Researcher: How does a nanobody grip a surface where charged side chains, hydrophobic groups and the exposed backbone of a strand lie side by side? That is the problem posed by this site on a putative pterin-4-alpha-carbinolamine dehydratase.

The target sequence is: MTGLNNEKCEACRRDSPSVTEAEVAELKPQIPDWGLTDENGIPKLNRVFKFKDFQLAMDFTNRLGELAEEQGHHPRLITEWGRVQVTWWTHKIRNLHRNDFVMAAKSDQIFENIPQE

The starting nanobody is: EVQLVESGGGLVQPGGSLRLSCAASGRILSVYGMAWYRQAPGKGRELVAGIVILGRTAYADSVKGRFTISRDNAKNTLYLQMNSLRPEDTAVYYCVAGNITIDGDGEFTVDDIAYWGQGTLVTVSS

In silico complex, binder last:
């Protein structure tokens, strides 16, 4: 159920369709640790990743930044001592797109690859 | 004008069922997450059920398996189906619109409530 992390983000235009409720039901189980947040009419995916210190939180943030640049799709990142809050949504459509689920899955992969000791 | 109007409350015996409705104005159902709160006599308001814009739902532990939140966007209406009702479900039930978060563990909150309904009374008594 984790094939999303191998998928490449596709180009998204302002008229691209947002995900439907049915698509969310299909995709959400593939990223079970991510929450859904309605922020002023904009659905977003959100997860807080926890770390033992600030340096690991910064390492994770920087790796996510590199992924975002590579895929051309960018999140909101809030980095604090011991935690990074990651939020994905598609700004152009003010909603969720399949890309957001793809990036959430890749975010999980990056987290799994960070040495926690 | 009133933005959210609840209906469907009434007197019901334990074990019975009721369906509450909440008629919404304008584009409320498409712009906000929706929730039901309730307030029992002498108690504070408690969050009962929520539904985010994209359709995921969450419930308070006390009502899981008995209550179902749903909506019909064509009718601009939010519903709460209440089955297997108990005396402790007696309360005024309120429809709300706001920012809903359902996290990965299924915990949910409602923030920045923009609208409250007037409430509809549900009494569960034999």
């Amino acid at each position: 159920m984790t094939g999303l992390n191998n998928e490449k983000c596709e180009a998204c235009r302002r008229d691209s369709p947002s995900v439907t409720e049915a698509e969310v039901a299909e995709l959400k189980p593939q990223i079970p640790d991510w929450g859904l947040t309605d922020e002023n009419g904009i659905p977003k995916l959100n997860r807080v990743f926890k770390f033992k210190d600030f340096q690991l939180a910064m390492d994770f943030t920087n790796r996510l930044g590199e992924l975002a640049e590579e895929q051309g799709h960018h999140p909101r990142l809030i980095t604090e001592w011991g935690r990074v809050q990651v939020t994905w949504w598609t700004h152009k459509i003010r909603n969720l797109h399949r890309n957001d689920f793809v990036m959430a899955a890749k975010s999980d992969q990056i987290f799994e690859n960070i040495p926690q000791e | 004008e009133v933005q959210l109007v609840e209906s469907g409350g009434g007197l019901v015996q334990p074990g019975g069922s009721l369906r509450l409705s909440c008629a919404a104005s304008g584009r409320i159902l498409s712009v906000y997450g929706m929730a039901w709160y309730r307030q029992a006599p002498g108690k504070g308001r408690e969050l009962v059920a929520g539904i985010v814009i994209l359709g995921r739902t969450a419930y308070a532990d006390s009502v899981k398996g008995r209550f179902t939140i749903s909506r019909d966007n064509a009718k601009n209406t939010l519903y709460l189906q209440m089955n297997s009702l108990r005396p402790e479900d007696t309360a005024v039930y309120y429809c709300v619109a706001g920012n809903i978060t359902i996290d990965g563990d299924g915990e949910f909150t409602v923030d920045d409530i923009a609208y409250w309904g007037q409430g509809t009374l549900v009494t569960v008594s034999s």

Modeller: All structures and binding outcomes here are computed estimates, not measurements. Numbering runs sequentially along each chain, without an antibody scheme. The binder's CDR2 and CDR3 loops meet the target strand from L36 to D38, while its framework R71 forms a salt bridge with target E21. Each mutant is compared with the baseline, the best design so far.

Researcher: Consider R56->Y in CDR2, where the arginine rests against target K28 and L36. Does it raise, lower or preserve binding?

Modeller: It raises predicted binding and becomes the baseline. Tyrosine keeps both contacts, so the gain probably comes from removing a positive charge beside the positive K28.

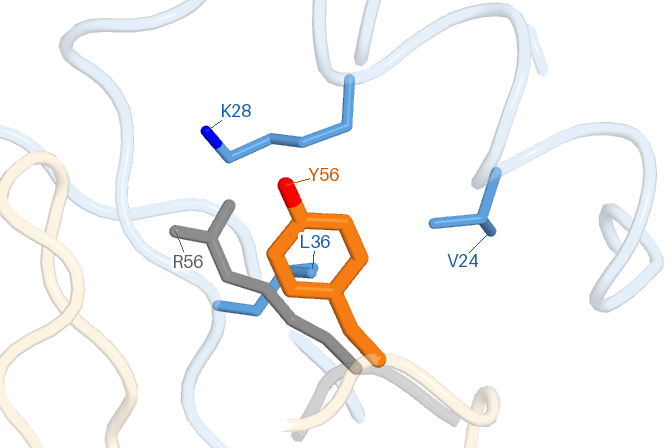
R56->Y beside target V24, K28 and L36, with the old side chain gray, the new one orange and target residues blue. In every panel, a dashed line is a polar contact in that particular model; the discussion ignores those that don't recur across predictions.

Researcher: Binder L54, also in CDR2, nestles against target V24, P43 and L96. How does L54->F change affinity?

Modeller: It probably lowers it sharply, so leucine stays. No reliable bound arrangement emerges, but this hydrophobic patch may lack room for a rigid ring.

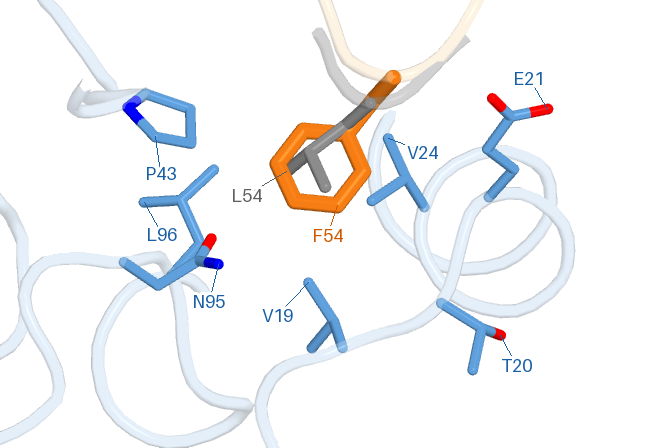
L54->F among target residues including V24, P43 and L96.

Researcher: Take L54->Q with the CDR3 changes I100->L and G104->N. I100 shares a backbone hydrogen bond with target D38, and G104 skims target P32 through G35. I claim this mutant binds better. Agree?

Modeller: Disagree; it is predicted to bind far worse and is dropped. Its placement is uncertain. Polar glutamine could suit the hydrophobic patch poorly, though any of the three changes may contribute.

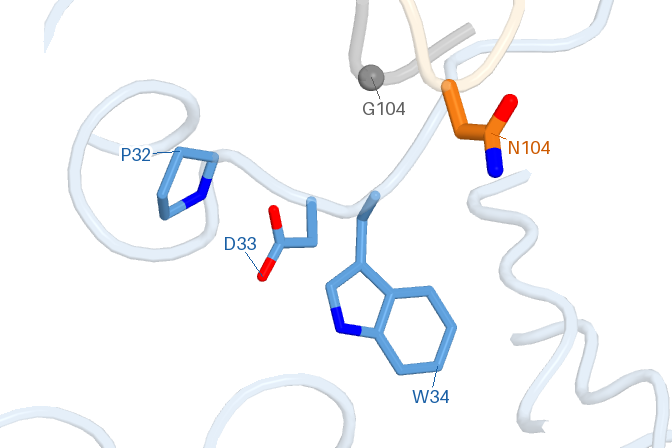
G104->N laid onto the earlier design's pose, near target P32, D33 and W34.

Researcher: What is the expected effect of V31->I in CDR1, where valine grazes target G41?

Modeller: Essentially none is expected, so valine stays. Isoleucine also only grazes G41, apparently finding no use for its extra carbon.

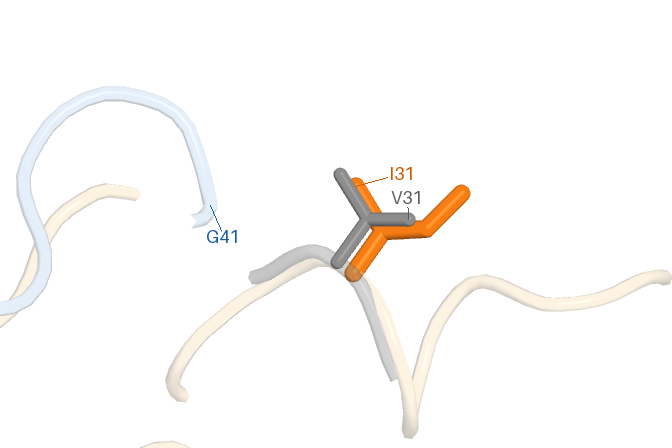
V31->I near target G41.

Researcher: In CDR3, N99 lies against target D38 and hydrogen-bonds to the backbone of target N40. Does N99->Y raise, lower or preserve binding?

Modeller: It raises modelled binding and joins the baseline. Tyrosine gives up that bond but covers D38, N40 and G41, while binder I100 gains a further hydrogen bond from its backbone to D38. The broad ring plausibly fits this target loop better.

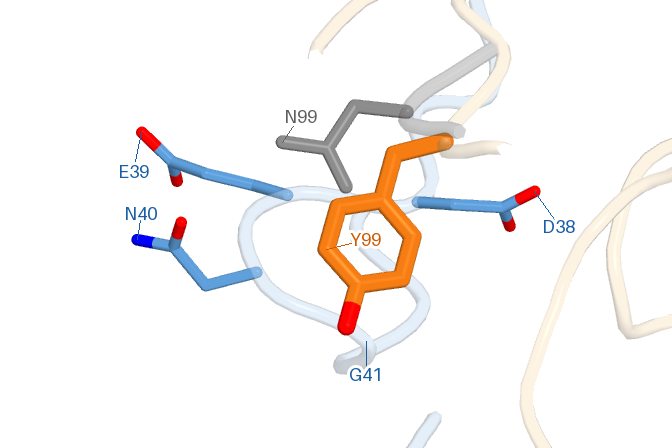
N99->Y beside target D38, E39, N40 and G41.

Researcher: How do Y99->L, I102->V and G104->L together change affinity? Besides replacing that ring and the glycine, they alter a CDR3 residue whose backbone pairs with target L36.

Modeller: They probably lower it greatly, and the baseline stands. There is no dependable structure to explain why. Losing the ring or restricting the flexible glycine position could matter, but the effects cannot be separated.

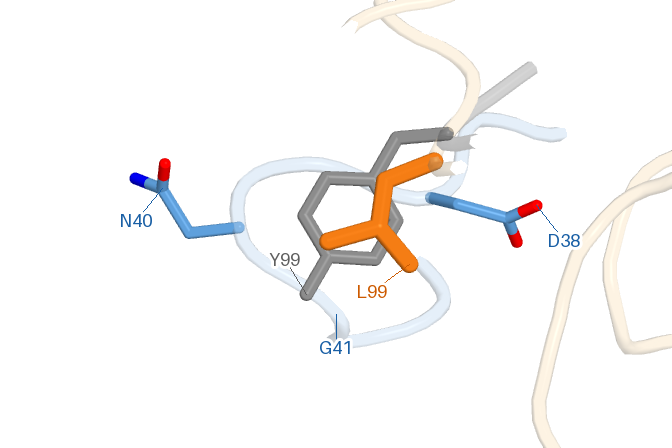
Y99->L beside target D38, N40 and G41.

Researcher: D111 in CDR3 has no lasting contact with the target. Would you agree that D111->G makes a better binder?

Modeller: No, it is predicted to be about equal and is not kept. Glycine makes no lasting contact either. Binder I100 loses its additional bond to target D38, at no evident cost.

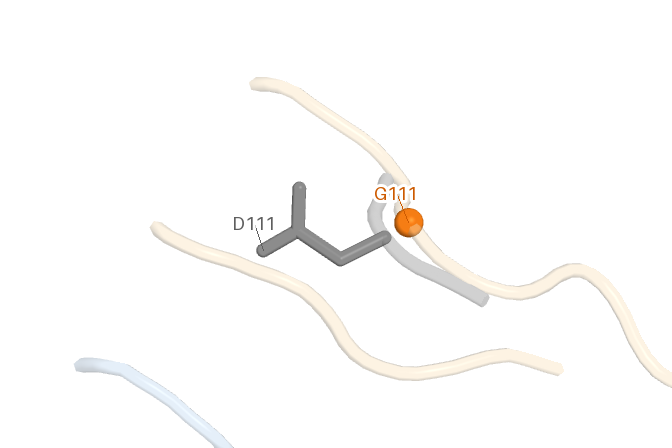
D111->G, with no target residue close enough to draw.

Researcher: What should I expect from V31->R, back at the CDR1 position that brushes target G41?

Modeller: Expect no real effect on binding, so the baseline holds. Arginine also just brushes G41, suggesting a tolerant position at the rim.

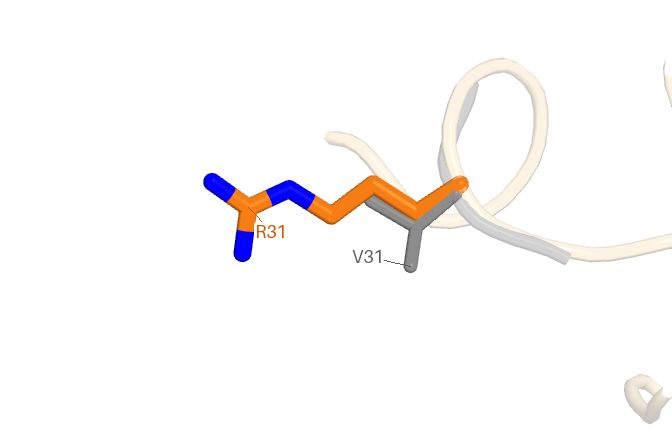
V31->R, with no target residue within drawing range.

Researcher: Consider V31->R and D111->G combined with F108->V, at another CDR3 position lacking steady target contact. Is binding raised, lowered or preserved?

Modeller: Raised, by prediction, and all three enter the baseline. None gains a contact, although binder V52 now touches target L36. The cause is unclear: F108->V is not tested alone, so either it or the combination could be responsible.

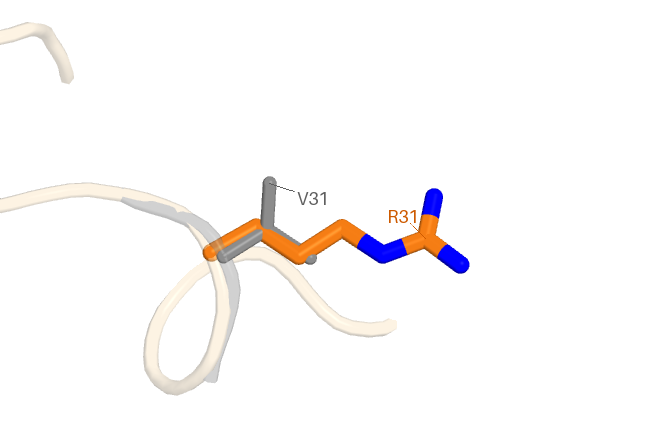
V31->R in the combined mutant, with no target residue near enough to show.

Researcher: How does Y99->R change affinity, given that the binder's tyrosine covers target D38, N40 and G41?

Modeller: It probably lowers it steeply, so tyrosine stays. Arginine retains only the D38 contact. A positive charge near that acid apparently cannot replace the ring's packing across the loop.

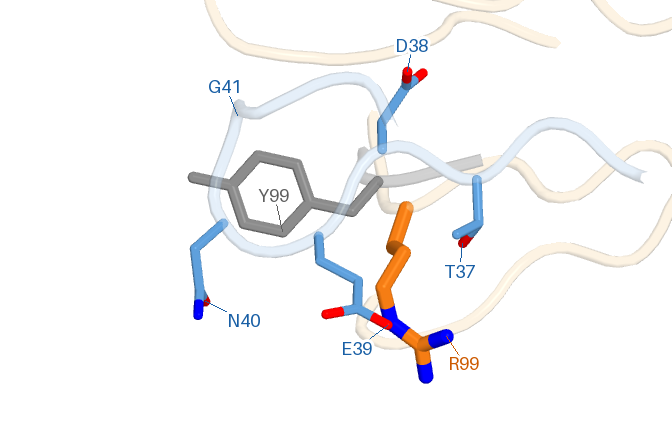
Y99->R alongside target T37 through G41.

Researcher: Suppose I claim L54->V improves on the binder's leucine against target V24, P43 and L96. Agree or disagree?

Modeller: Disagree; computed binding is about equal, and leucine remains. Valine reaches the same three residues, and binder Y56 now meets V24 too. The patch seems to accept a smaller aliphatic side chain.

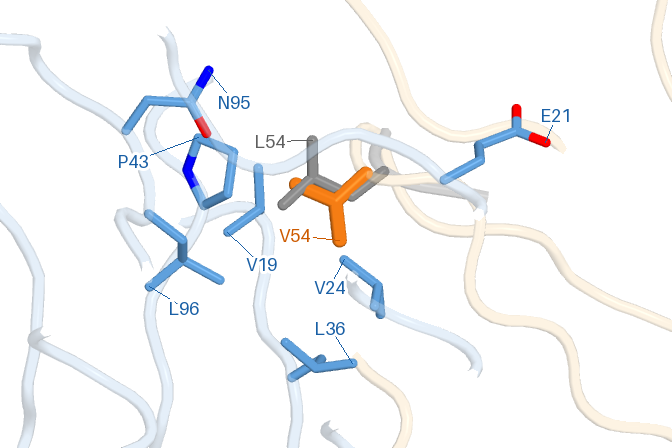
L54->V among target residues including V24, L36, P43 and L96.

Researcher: What is expected from L54->F, I100->T and G104->N together? The old residues meet the target's hydrophobic patch, its D38 backbone and, faintly, P32 through G35, respectively.

Modeller: Binding is expected to diminish greatly, and the mutant is set aside. It cannot be placed with confidence. L54->F is already damaging alone in an earlier baseline, so this says little about its companions.

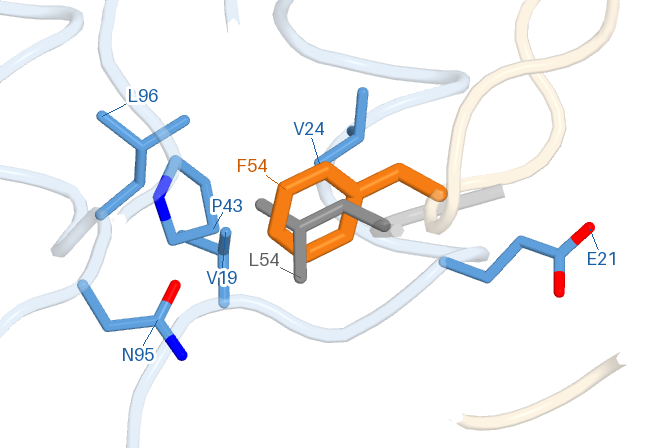
L54->F in the combined mutant, near target V24, P43 and L96.

Researcher: Consider I53->L, L54->I and G104->V. In CDR2, I53 contacts target D38, G41 and P43, and its backbone hydrogen-bonds to D38. Does binding rise, fall or hold?

Modeller: Predicted binding falls, leaving the baseline unchanged. L53 keeps those contacts, I54 trades target L96 for L36, and V104 reaches target D33. Binder Y56 gains target V24, while binder V52 loses L36. Altered branching may unsettle the fit, but no single change can be blamed.

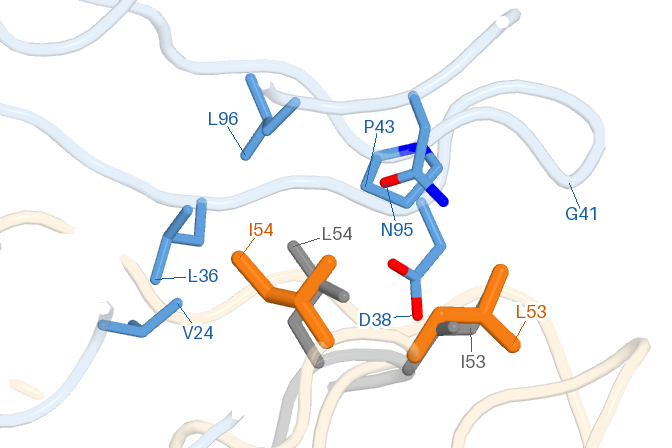
L54->I and I53->L near target V24, L36, D38, G41, P43 and L96.

Researcher: How do G33->K, I100->N and T101->N change affinity? G33 in CDR1 lightly touches target D38, I100 pairs with that residue's backbone, and T101 in CDR3 rests on and hydrogen-bonds to target T37.

Modeller: They probably lower it severely, and none is kept. No trustworthy complex emerges. Lysine might crowd the interface, or the asparagines might disfavor the extended shape that backbone pairing needs.

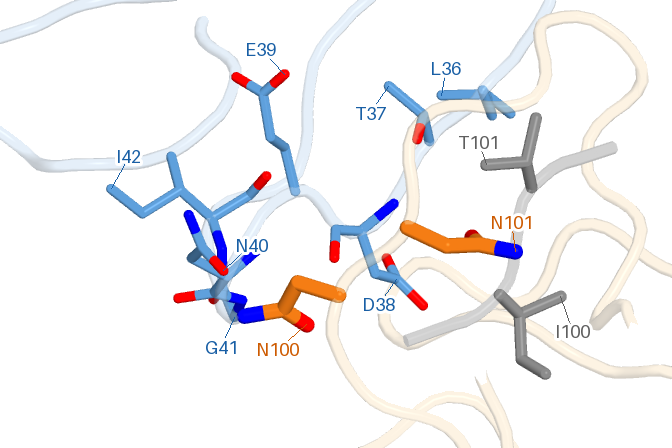
I100->N and T101->N laid onto the earlier design's pose, along target L36 through I42.

Researcher: Take I53->V, L54->W and I100->L, at the binder positions meeting target D38 and the hydrophobic patch. Do you agree this binds better?

Modeller: Disagree; it is predicted to bind far worse, with no convincing placement, and is dropped. An oversized tryptophan would fit the phenylalanine result, though this mutant does not isolate it.

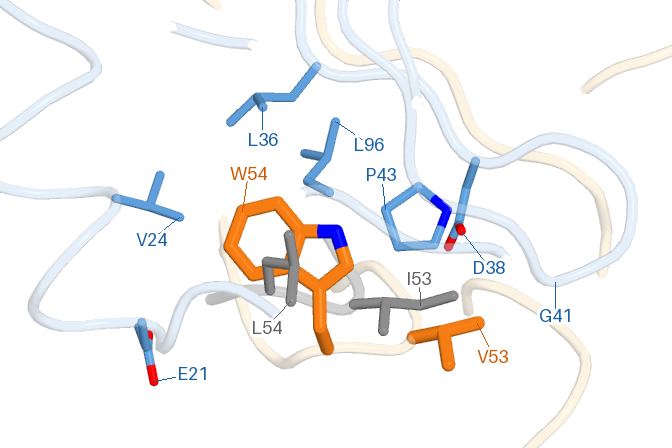
L54->W and I53->V near target V24, D38, P43 and L96.

Researcher: Which design is best overall?

Modeller: The one carrying V31->R, R56->Y, N99->Y, F108->V and D111->G. It is predicted to bind far better than the start, with a confidently modelled interface.

Its sequence is: EVQLVESGGGLVQPGGSLRLSCAASGRILSRYGMAWYRQAPGKGRELVAGIVILGYTAYADSVKGRFTISRDNAKNTLYLQMNSLRPEDTAVYYCVAGYITIDGDGEVTVGDIAYWGQGTLVTVSS

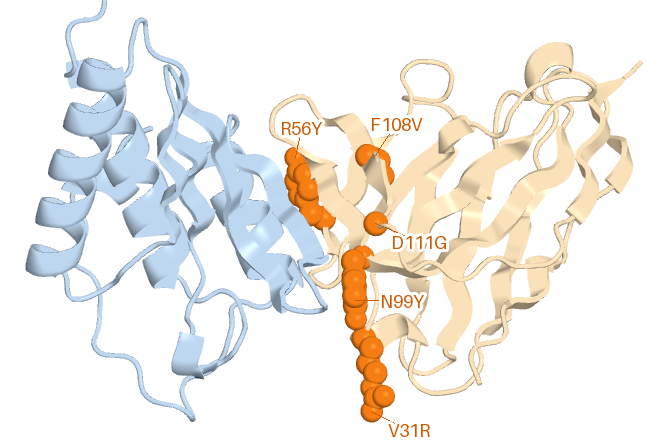
The whole final complex, with the target pale blue, the binder pale orange and side chains that differ from the start as orange spheres.

Researcher: What does this target want from a binder?

Modeller: The predictions favor a modest aliphatic side chain, leucine or valine, at binder position 54 against target V24, P43 and L96. They favor tyrosine at 56 beside target K28, and tyrosine at 99 across target D38, N40 and G41.

The favored design also holds the target strand: binder I100 and I102 pair with the backbones of D38 and L36, T101 bonds to T37, and V52 and I53 pack alongside. Binder R71 keeps its salt bridge to target E21. Side-chain preferences at these positions are unresolved, since none is changed alone.

The predictions argue against a bulky ring at 54 and arginine at 56 or 99, while 31 and 111 appear tolerant. Every mutant replacing binder I100 or G104 fares worse, but always with other changes, so keeping those two is only a precaution.